# Side-chain replacements in a nanobody modelled against an HxlR family regulator

The starting design was a 117-residue nanobody (VHH), modelled with its CDR loops against a helical stretch of its target, a DNA-binding HxlR family transcriptional regulator from Bacteroidota. All structures and binding outcomes described here were computed, and none was measured.

Target sequence: MDLVEPISHQACTGMLTAVGDSLYVIGGKWKLRVIVALRGGNKRFNEIQRTLDGISARVLSSELKELEMNGFVKRIVHTQSPVVVEYQITDYAGTLNEVLQALAEWGTQHRDKIRRER

Starting nanobody sequence: QVQLQESGGGLVQPGGSLRLSCAASGFTFSKYFMRWYRQAPGEEREFVAFITPKLGITNYADSVKGRFTISRDNGKNTLYLQMNSLKPEDTAVYFCVASLEFEDRSWGQGTQVTVSS

Predicted structure:
């Protein structure tokens, strides 16, 4: 849908609902960034935290639990000595690939525009 | 090793049109952010236009909005600049610029555009 063209009331309401549903599940400062960090391979908790620079352990723990509940991340426990816990993106997280691409492209063009206008 | 080869420059009268091309090789073109820059004699390089890799989101310098159109053909690994309603102040060397991220830019050698009455 082209956001710069006029749309019907019904189309506008449908878009508001769909965007709201998306933000409910993947919104916020960190959830999509956790998914990006795991696209490079499985990571332990502290590796994710270092990749995301600035996230507290309490917040990362909460974000990972929500991502797991919604089917984007799974927690893998290796019970051999020593016990190792890793986090892995699921196949379902692949449904976000185009969403992530769009955010990255828009974000990059916006940052480029802002830097030029200074 | 990013390789960029611009072509399509030349001499044109004011009000005329030119289409610049930039042939790209040595990298996965469809993943790269692409830009046109230009440089007139005695001046710094100036941003002209920007296009994102997949969605084709574009951005233009105010001085060229409505006259220039950036486009890309990912199947042909080619970037384009359609320049219409050319003015003498558009006279410059035009550069094709590629990057994966905003900061790691590779530059072509440039193609001369001269708008003279």
């Amino acid at each position: 849908m082209d956001l710069v063209e006029p749309i019907s009331h019904q189309a506008c309401t449908g878009m508001l609902t769909a965007v709201g549903d998306s933000l409910y599940v993947i919104g916020g400062k960190w959830k999509l960034r956790v998914i990006v960090a795991l696209r490079g391979g499985n990571k332990r908790f502290n590796e994710i935290q270092r990749t995301l620079d600035g996230i507290s352990a309490r917040v990362l723990s909460s974000e990972l639990k929500e991502l797991e509940m919604n089917g984007f991340v799974k927690r893998i426990v290796h019970t051999q000595s020593p016990v190792v816990v890793e986090y892995q993106i699921t196949d379902y997280a692949g449904t976000l690939n185009e969403v992530l691409q769009a955010l990255a492209e828009w974000g990059t063009q916006h940052r480029d525009k802002i830097r030029r206008e200074r | 090793q990013v390789q960029l080869q611009e072509s399509g420059g030349g001499l044109v009268q004011p009000g005329g049109s030119l289409r610049l091309s930039c042939a790209a090789s040595g990298f996965t073109f469809s993943k790269y952010f692409m830009r046109w820059y230009r440089q007139a004699p005695g001046e710094e390089r100036e941003f002209v236009a920007f296009i994102t890799p997949k969605l084709g989101i574009t951005n233009y310098a105010d001085s060229v909005k409505g006259r220039f159109t950036i486009s890309r053909d990912n199947g042909k690994n080619t970037l384009y600049l359609q320049m219409n309603s050319l003015k003498p102040e558009d006279t410059a060397v035009y550069f094709c610029v590629a990057s994966l991220e905003f900061e790691d830019r590779s530059w072509g050698q440039g193609t001369q555009v001269t708008v003279s009455s």

Residues are numbered sequentially along each chain, not by an antibody scheme. In the starting model, binder residues 52 to 55 of CDR2 gathered around target Glu105, which also met binder Phe33 of CDR1. Binder Phe50, Ile57 and Asn59 surrounded target Gln109. Farther along, target Asp112 formed salt bridges with binder Arg35 and Arg105, and target Arg116 lay against the binder's framework residue Phe47.

A script chose the replacements, all of them in the binder. Each candidate was built from, and compared with, the best design up to that point, termed the incumbent.

## 1. p.Phe50Leu/p.Phe102Leu

Binder Phe50 (CDR2) rested against target Gln109 and Asp112, and binder Phe102 (CDR3) also met Asp112. Against the starting design, the p.Phe50Leu/p.Phe102Leu variant won on predicted affinity and became the incumbent.

Leu50 only grazed the same target residues, and Leu102 brushed target Arg111. Binder Thr52 gained contact with target Gln109, while binder Ile57 lost touch with target Glu105. Smaller side chains may have let this polar surface settle more comfortably, but neither replacement could be credited alone.

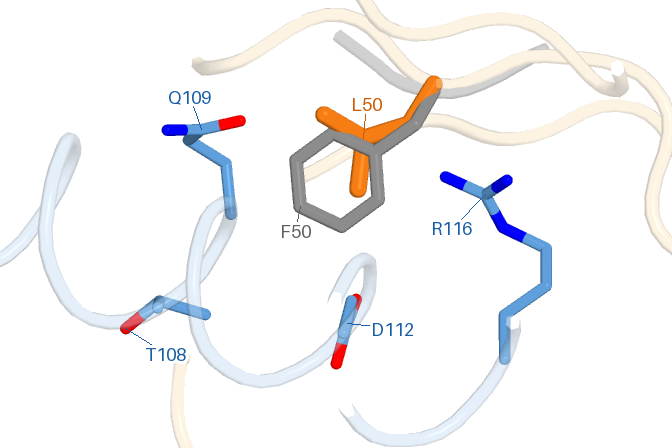
Close-up of p.Phe50Leu near target Gln109 and Asp112, with the old side chain in gray, the new one in orange and target residues in blue. Only one of the repeated predictions is pictured each time, with dashes for its possible hydrogen bonds; a bond that most other predictions lack is treated as absent in the text.

## 2. p.Pro53Lys/p.Leu55His

In CDR2, binder Pro53 lay against target Glu105. Binder Leu55 contacted target Ala102 and Glu105 and made a backbone hydrogen bond to the latter. This pair of replacements hurt predicted binding severely and was discarded.

No reliable complex emerged, so new contacts could not be assigned. Losing proline may have loosened the loop, and histidine may have been too polar for the surface around target Ala102.

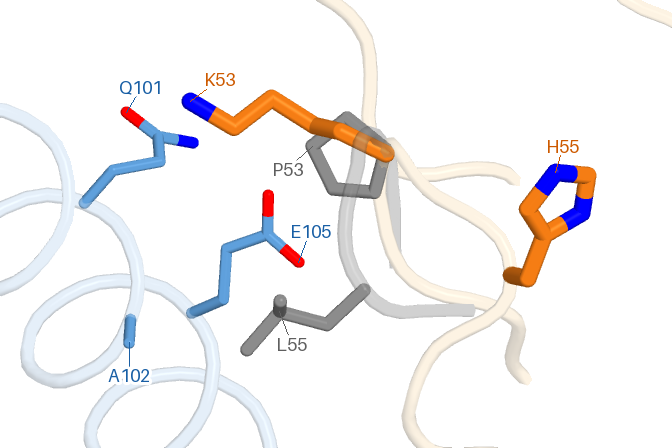
The p.Pro53Lys/p.Leu55His variant laid onto the earlier pose, beside target Gln101, Ala102 and Glu105.

## 3. p.Pro53Glu/p.Leu102Val

Binder Pro53 bordered target Glu105, whereas binder Leu102 made only glancing contact with target Arg111. The candidate was notable for greatly impairing predicted binding, and the incumbent stood.

Its position on the target was unresolved. A carboxylate beside target Glu105 could be repulsive, but lysine had fared poorly here too, making loss of proline a simpler shared explanation. The valine's part was unknown.

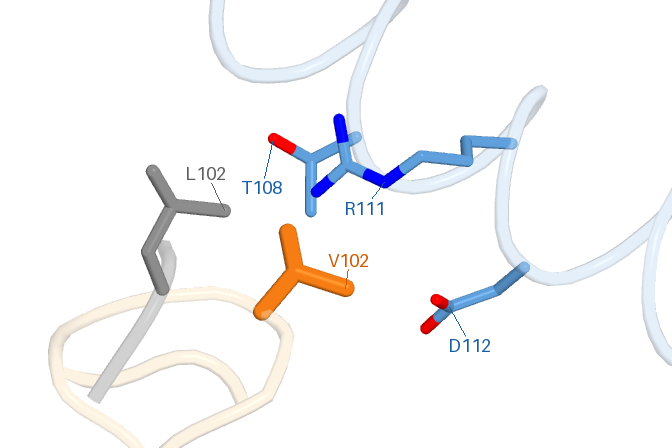
Close-up of p.Leu102Val laid onto the earlier pose, with target Thr108, Arg111 and Asp112.

## 4. p.Leu50Tyr/p.Lys54Arg

Binder Leu50 skimmed target Gln109 and Asp112. In the incumbent, binder Lys54 (CDR2) formed a salt bridge with target Glu98 and a backbone hydrogen bond to target Glu105. Introduced together, the replacements gave a predicted affinity that was heavily compromised, and neither was kept.

The model offered no dependable arrangement. Arginine preserved the charge, so its broader tip or the added bulk of tyrosine may have been responsible.

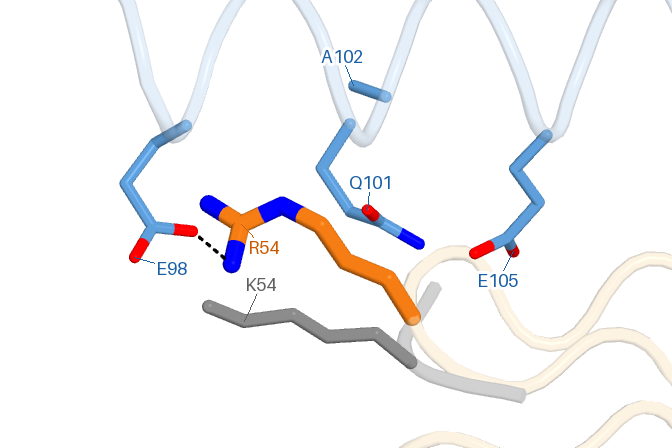
Close-up of p.Lys54Arg with target Glu98, Gln101, Ala102 and Glu105.

## 5. p.Leu50Arg/p.Pro53Val

Binder Leu50 sat lightly by target Gln109 and Asp112, and binder Pro53 adjoined target Glu105. With these replacements, the modelled interaction was badly undermined, and the incumbent remained.

The nanobody could not be placed with confidence. Arginine might have paired with target Asp112, but would also have approached the positive target residues Lys113 and Arg116. Valine, though nonpolar, lacked proline's backbone constraint. Either change could have mattered.

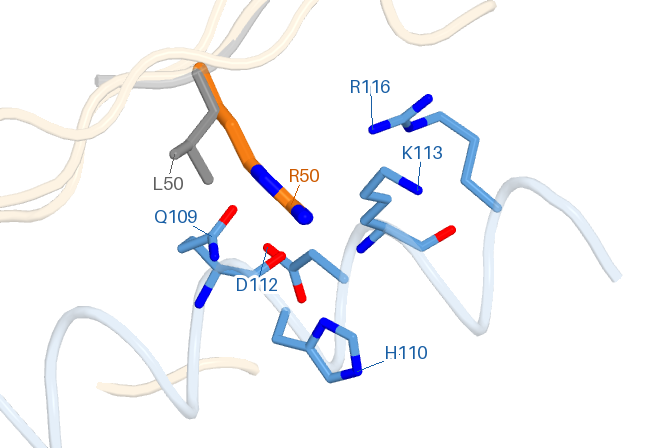
Close-up of p.Leu50Arg laid onto the earlier pose, with target Gln109, Asp112, Lys113 and Arg116.

## 6. p.Thr52Asn/p.Leu102Asp

Binder Thr52 (CDR2) hydrogen-bonded to target Glu105 and nestled against it and Gln109, while binder Leu102 brushed target Arg111. Against the incumbent, this variant lost on predicted affinity by a wide margin and was dropped.

No trustworthy contacts could be read. Asparagine can donate hydrogen bonds, but its different reach may have missed target Glu105. Aspartate at binder position 102 may also have been repelled by nearby target Asp112.

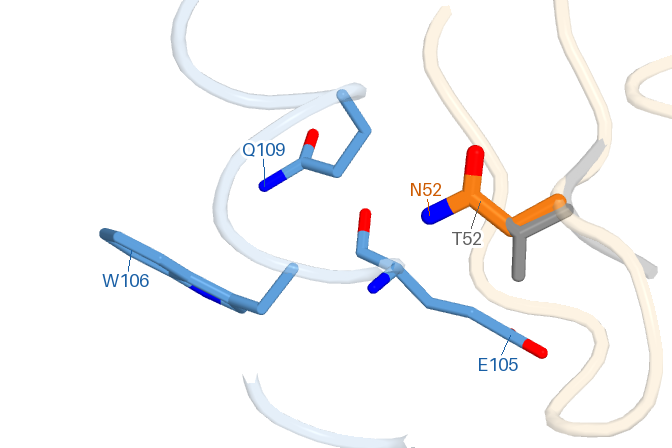
Close-up of p.Thr52Asn laid onto the earlier pose, with target Glu105, Trp106 and Gln109.

## 7. p.Leu55Lys/p.Gly56Ser

Binder Leu55 covered target Ala102 and Glu105, and the adjacent binder Gly56 (CDR2) only just reached Glu105. The two replacements hurt predicted binding greatly and were not carried forward.

The binding orientation became uncertain. Despite the acidic surroundings, lysine at binder position 55 may have been a poor substitute for a nonpolar cover over target Ala102. The effect of serine was not isolated.

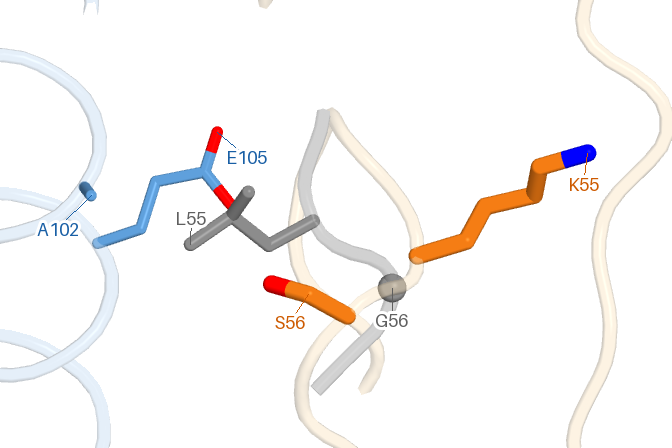
The p.Leu55Lys/p.Gly56Ser variant laid onto the earlier pose, beside target Ala102 and Glu105.

## 8. p.Phe33Glu

The ring of binder Phe33 (CDR1) lay across target Glu105 and Thr108. This single replacement was informative because it sharply impaired predicted binding, leaving the incumbent in place.

No convincing complex was obtained. Glutamate removed a broad nonpolar surface and brought negative charge toward target Glu105 and Asp112, both plausible causes.

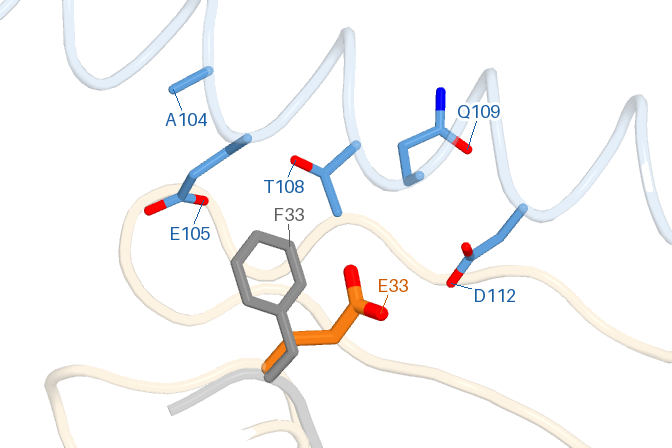
Close-up of p.Phe33Glu laid onto the earlier pose, with target Glu105, Thr108 and Asp112.

## 9. p.Leu50Phe/p.Lys54Gly

Binder Leu50 grazed target Gln109 and Asp112, while binder Lys54 paired with target Glu98 and bonded through its backbone to target Glu105. Introduced into the binder, the replacements gave a much poorer predicted affinity and were rejected.

The nanobody found no well-defined position. Since Phe50 had been accommodated in the starting design, suspicion fell more on glycine, which removed the charge facing target Glu98 and could make the loop more flexible.

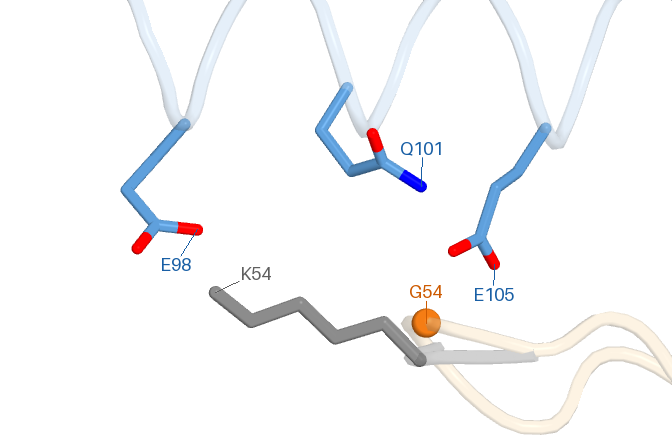
Close-up of p.Lys54Gly laid onto the earlier pose, with target Glu98, Gln101 and Glu105.

## 10. p.Phe33Ile

Binder Phe33 spanned target Glu105 and Thr108. Owing to p.Phe33Ile, the predicted interaction was weakened, and phenylalanine was retained.

Ile33 kept the contact with target Thr108 but no longer reached Glu105. Closer contacts of binder Leu50 with target Gln109, and of binder Leu102 with target Arg111, did not compensate. Together with the glutamate result, this suggested that the position needed the ring's breadth as well as its nonpolar character.

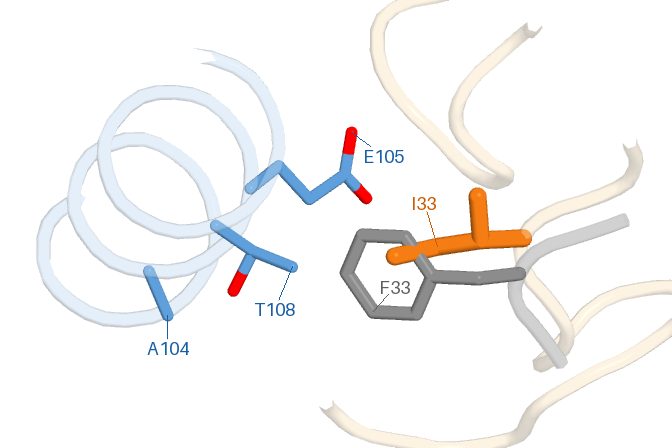
Close-up of p.Phe33Ile with target Ala104, Glu105 and Thr108.

## 11. p.Gly56Ala/p.Asn59Tyr

Binder Gly56 lay at the fringe of target Glu105, and binder Asn59 (CDR2) hydrogen-bonded to target Gln109 and Arg116. Against the incumbent, the variant lost heavily on predicted affinity and was set aside.

Its placement was too uncertain to yield contacts. A bulky tyrosine probably could not reproduce the short amide's hydrogen bonds, although a contribution from alanine was not excluded.

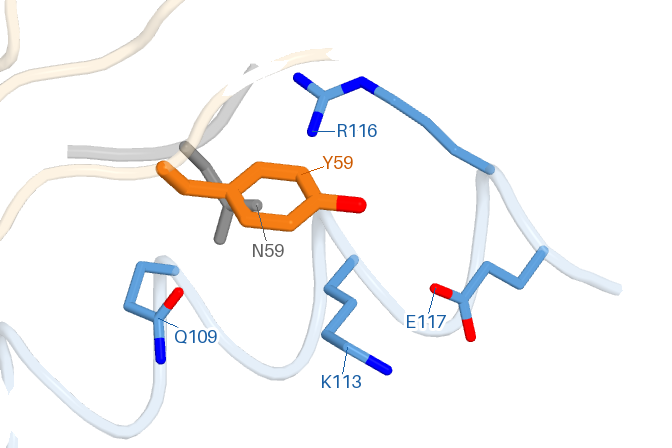
Close-up of p.Asn59Tyr with target Gln109, Lys113, Arg116 and Glu117.

## 12. p.Leu55Phe/p.Gly56Lys

Binder Leu55 touched target Ala102 and Glu105, with a backbone hydrogen bond to the latter, which binder Gly56 scarcely reached. This pair helped predicted binding, and the candidate became the incumbent.

Phe55 kept those interactions and extended to target Glu98 and Gln101, while Lys56 remained marginal to Glu105. Binder Ile57 regained target Glu105, and binder Leu102 settled against target Thr108 and Arg111. Wider coverage of the helix by the ring was a plausible reason, though lysine's charge near an acidic patch may also have helped. Glycine was evidently not indispensable at binder position 56.

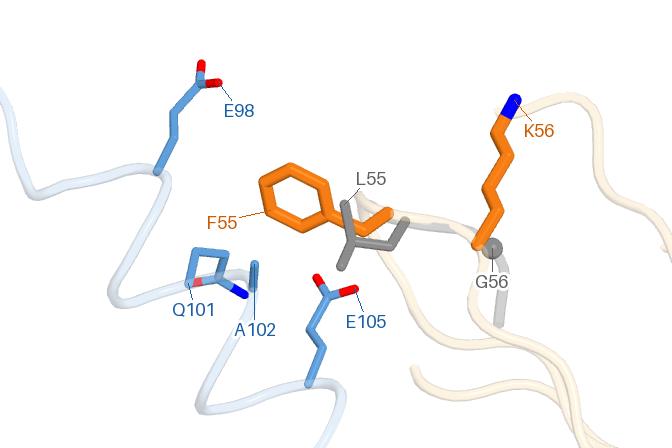
Close-up of p.Leu55Phe/p.Gly56Lys with target Glu98, Gln101, Ala102 and Glu105.

## 13. p.Ile57His

Binder Ile57 (CDR2) fitted against target Glu105, Trp106 and Gln109. The replacement merited attention because it impaired predicted binding substantially, and it was not kept.

His57 still met target Glu105 and Trp106 but lost Gln109. Binder Phe55 also lost target Glu98, and binder Leu102 lost target Thr108 and Arg111. A flat, polar ring probably filled this site less well than a branched aliphatic chain, disturbing the fit at both ends of the interface.

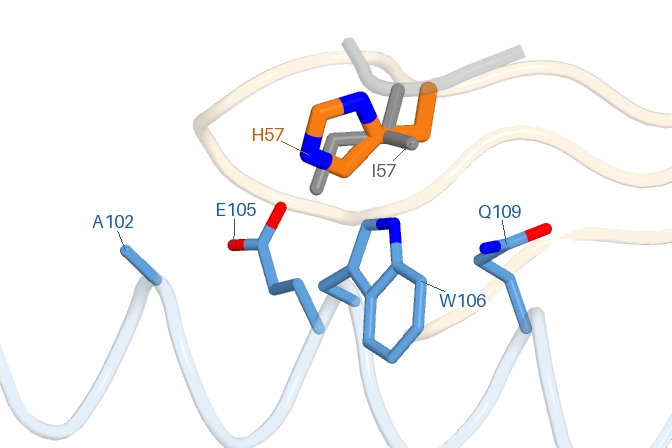
Close-up of p.Ile57His with target Ala102, Glu105, Trp106 and Gln109.

## 14. p.Arg35Gln

Binder Arg35, assigned to CDR1, formed a salt bridge with target Asp112. Introduced into the binder, p.Arg35Gln gave an improved predicted affinity and was carried forward in the new incumbent.

Gln35 made only faint contact with target Asp112, while binder Leu50 and Leu102 both closed onto target Gln109. Binder Asn59 lost its contact with target Lys113 and its hydrogen bond to target Arg116, and binder Leu102 left target Arg111. The bridge may have been redundant, since binder Arg105 also paired with target Asp112, and a shorter, neutral side chain may have allowed the leucines to sit closer.

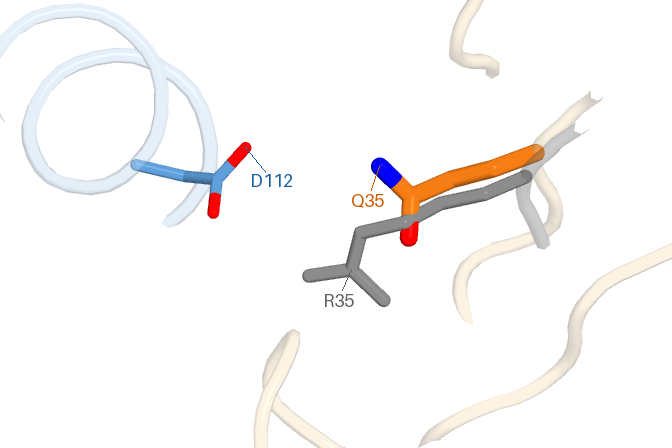
Close-up of p.Arg35Gln with target Asp112.

## 15. p.Thr52Pro/p.Lys54Arg

Binder Thr52 contacted target Gln109 and hydrogen-bonded to target Glu105, and binder Lys54 bridged to target Glu98 while its backbone bonded to Glu105. With these replacements, the predicted interaction was severely undermined, and the incumbent was unchanged.

No credible binding mode was found. Proline lacked threonine's hydroxyl and, directly before binder Pro53, may have distorted the loop. Arg54 again appeared only alongside another change, leaving its own effect unknown.

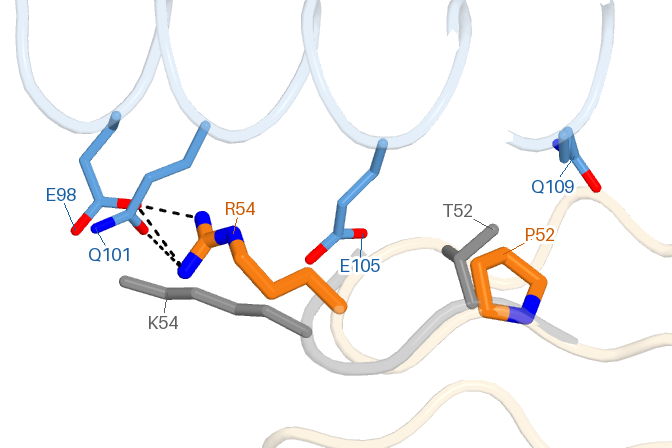
Close-up of p.Thr52Pro/p.Lys54Arg with target Glu98, Gln101, Glu105 and Gln109.

## 16. p.Phe55Leu/p.Asn59Gly

Binder Phe55 covered target Glu98, Gln101, Ala102 and Glu105, and binder Asn59 hydrogen-bonded to target Gln109. Against the incumbent, the variant fell far behind on predicted affinity and was discarded.

Leu55 kept the backbone hydrogen bond but contacted only target Ala102 and Glu105. Gly59 made no consistent contact, and binder Leu102 drew away from target Gln109. Reduced coverage and the missing amide hydrogen bond probably both contributed, in unknown proportions.

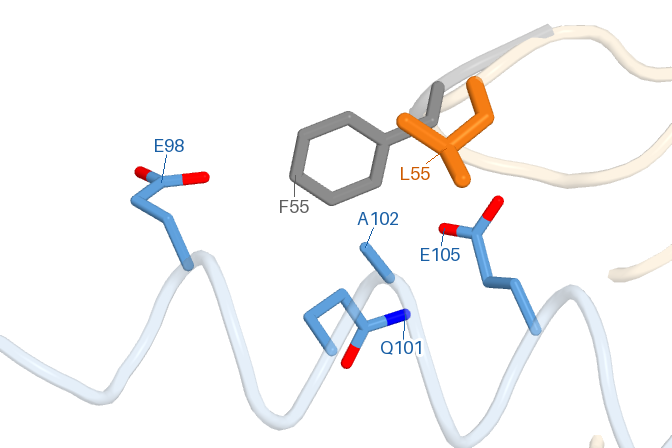
Close-up of p.Phe55Leu with target Glu98, Gln101, Ala102 and Glu105.

## 17. p.Lys54Tyr/p.Leu102Lys

Binder Lys54 engaged target Glu98 by charge and Glu105 through its backbone, and binder Leu102 now rested on target Thr108, Gln109 and Asp112. The replacements greatly hurt predicted binding, and neither was retained.

The complex could not be modelled reliably. Tyrosine could not form the salt bridge, and lysine at binder position 102 put a charge near target Arg111 in place of a compact nonpolar contact. Either might have accounted for the decline.

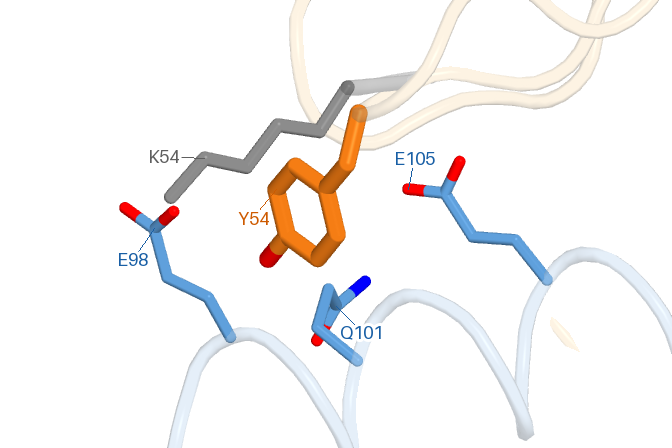
Close-up of p.Lys54Tyr laid onto the earlier pose, with target Glu98, Gln101 and Glu105.

## 18. p.Phe55Met

Binder Phe55 stretched over target Glu98, Gln101, Ala102 and Glu105, with a backbone hydrogen bond to Glu105. This replacement was instructive because it impaired predicted binding on its own, and the incumbent stood.

Met55 preserved these interactions except that with target Glu98, and binder Lys54 lost its salt bridge to the same residue. The rigid ring therefore seemed both to cover more of the helix and to help position the neighbouring lysine.

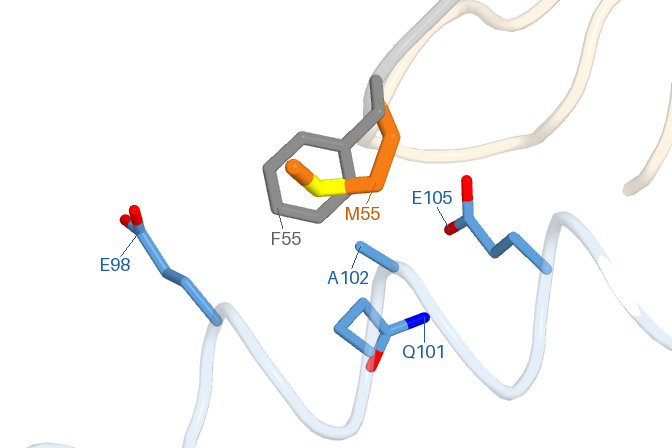
Close-up of p.Phe55Met with target Glu98, Gln101, Ala102 and Glu105.

## Final design and target preferences

The best design was candidate 14, which carried p.Arg35Gln/p.Phe50Leu/p.Leu55Phe/p.Gly56Lys/p.Phe102Leu. It was predicted to bind far better than the starting design, with moderate confidence in the modelled interface.

Final nanobody sequence: QVQLQESGGGLVQPGGSLRLSCAASGFTFSKYFMQWYRQAPGEEREFVALITPKFKITNYADSVKGRFTISRDNGKNTLYLQMNSLKPEDTAVYFCVASLELEDRSWGQGTQVTVSS

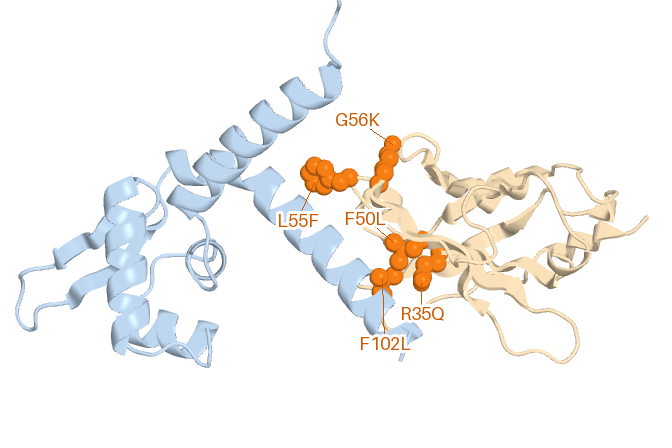
The whole final complex, with the target in pale blue, the binder in pale orange and side chains that differ from the start as orange spheres.

The predictions favored a binder that enclosed target Glu105 and Gln109 and covered the adjoining helical surface. Single replacements gave the clearest evidence, supporting phenylalanine at binder position 33 over target Glu105 and Thr108, phenylalanine at 55 over the patch from target Glu98 to Glu105, and branched, nonpolar isoleucine at 57 beside target Trp106 and Gln109. At binder position 35, neutral glutamine was preferred to a second arginine facing target Asp112.

Paired replacements, less conclusively, favored keeping the binder's Thr52 hydroxyl for target Glu105, Pro53 for loop shape, Lys54 for target Glu98 and the Asn59 amide for target Gln109. Leucines at binder positions 50 and 102 suited the area around target Gln109, and Lys56 was accommodated. Binder Phe47 against target Arg116, and salt bridges from binder Glu103 and Arg105 to target Arg115 and Asp112 respectively, completed the interface but were never varied.

The predictions argued against exchanging the aromatic rings at binder positions 33 and 55 for narrower side chains, placing polar or charged groups at the nonpolar contact positions, or disturbing CDR2 residues 52 to 54. Although the target surface was rich in charge, close fit appeared to matter more than forming every available salt bridge.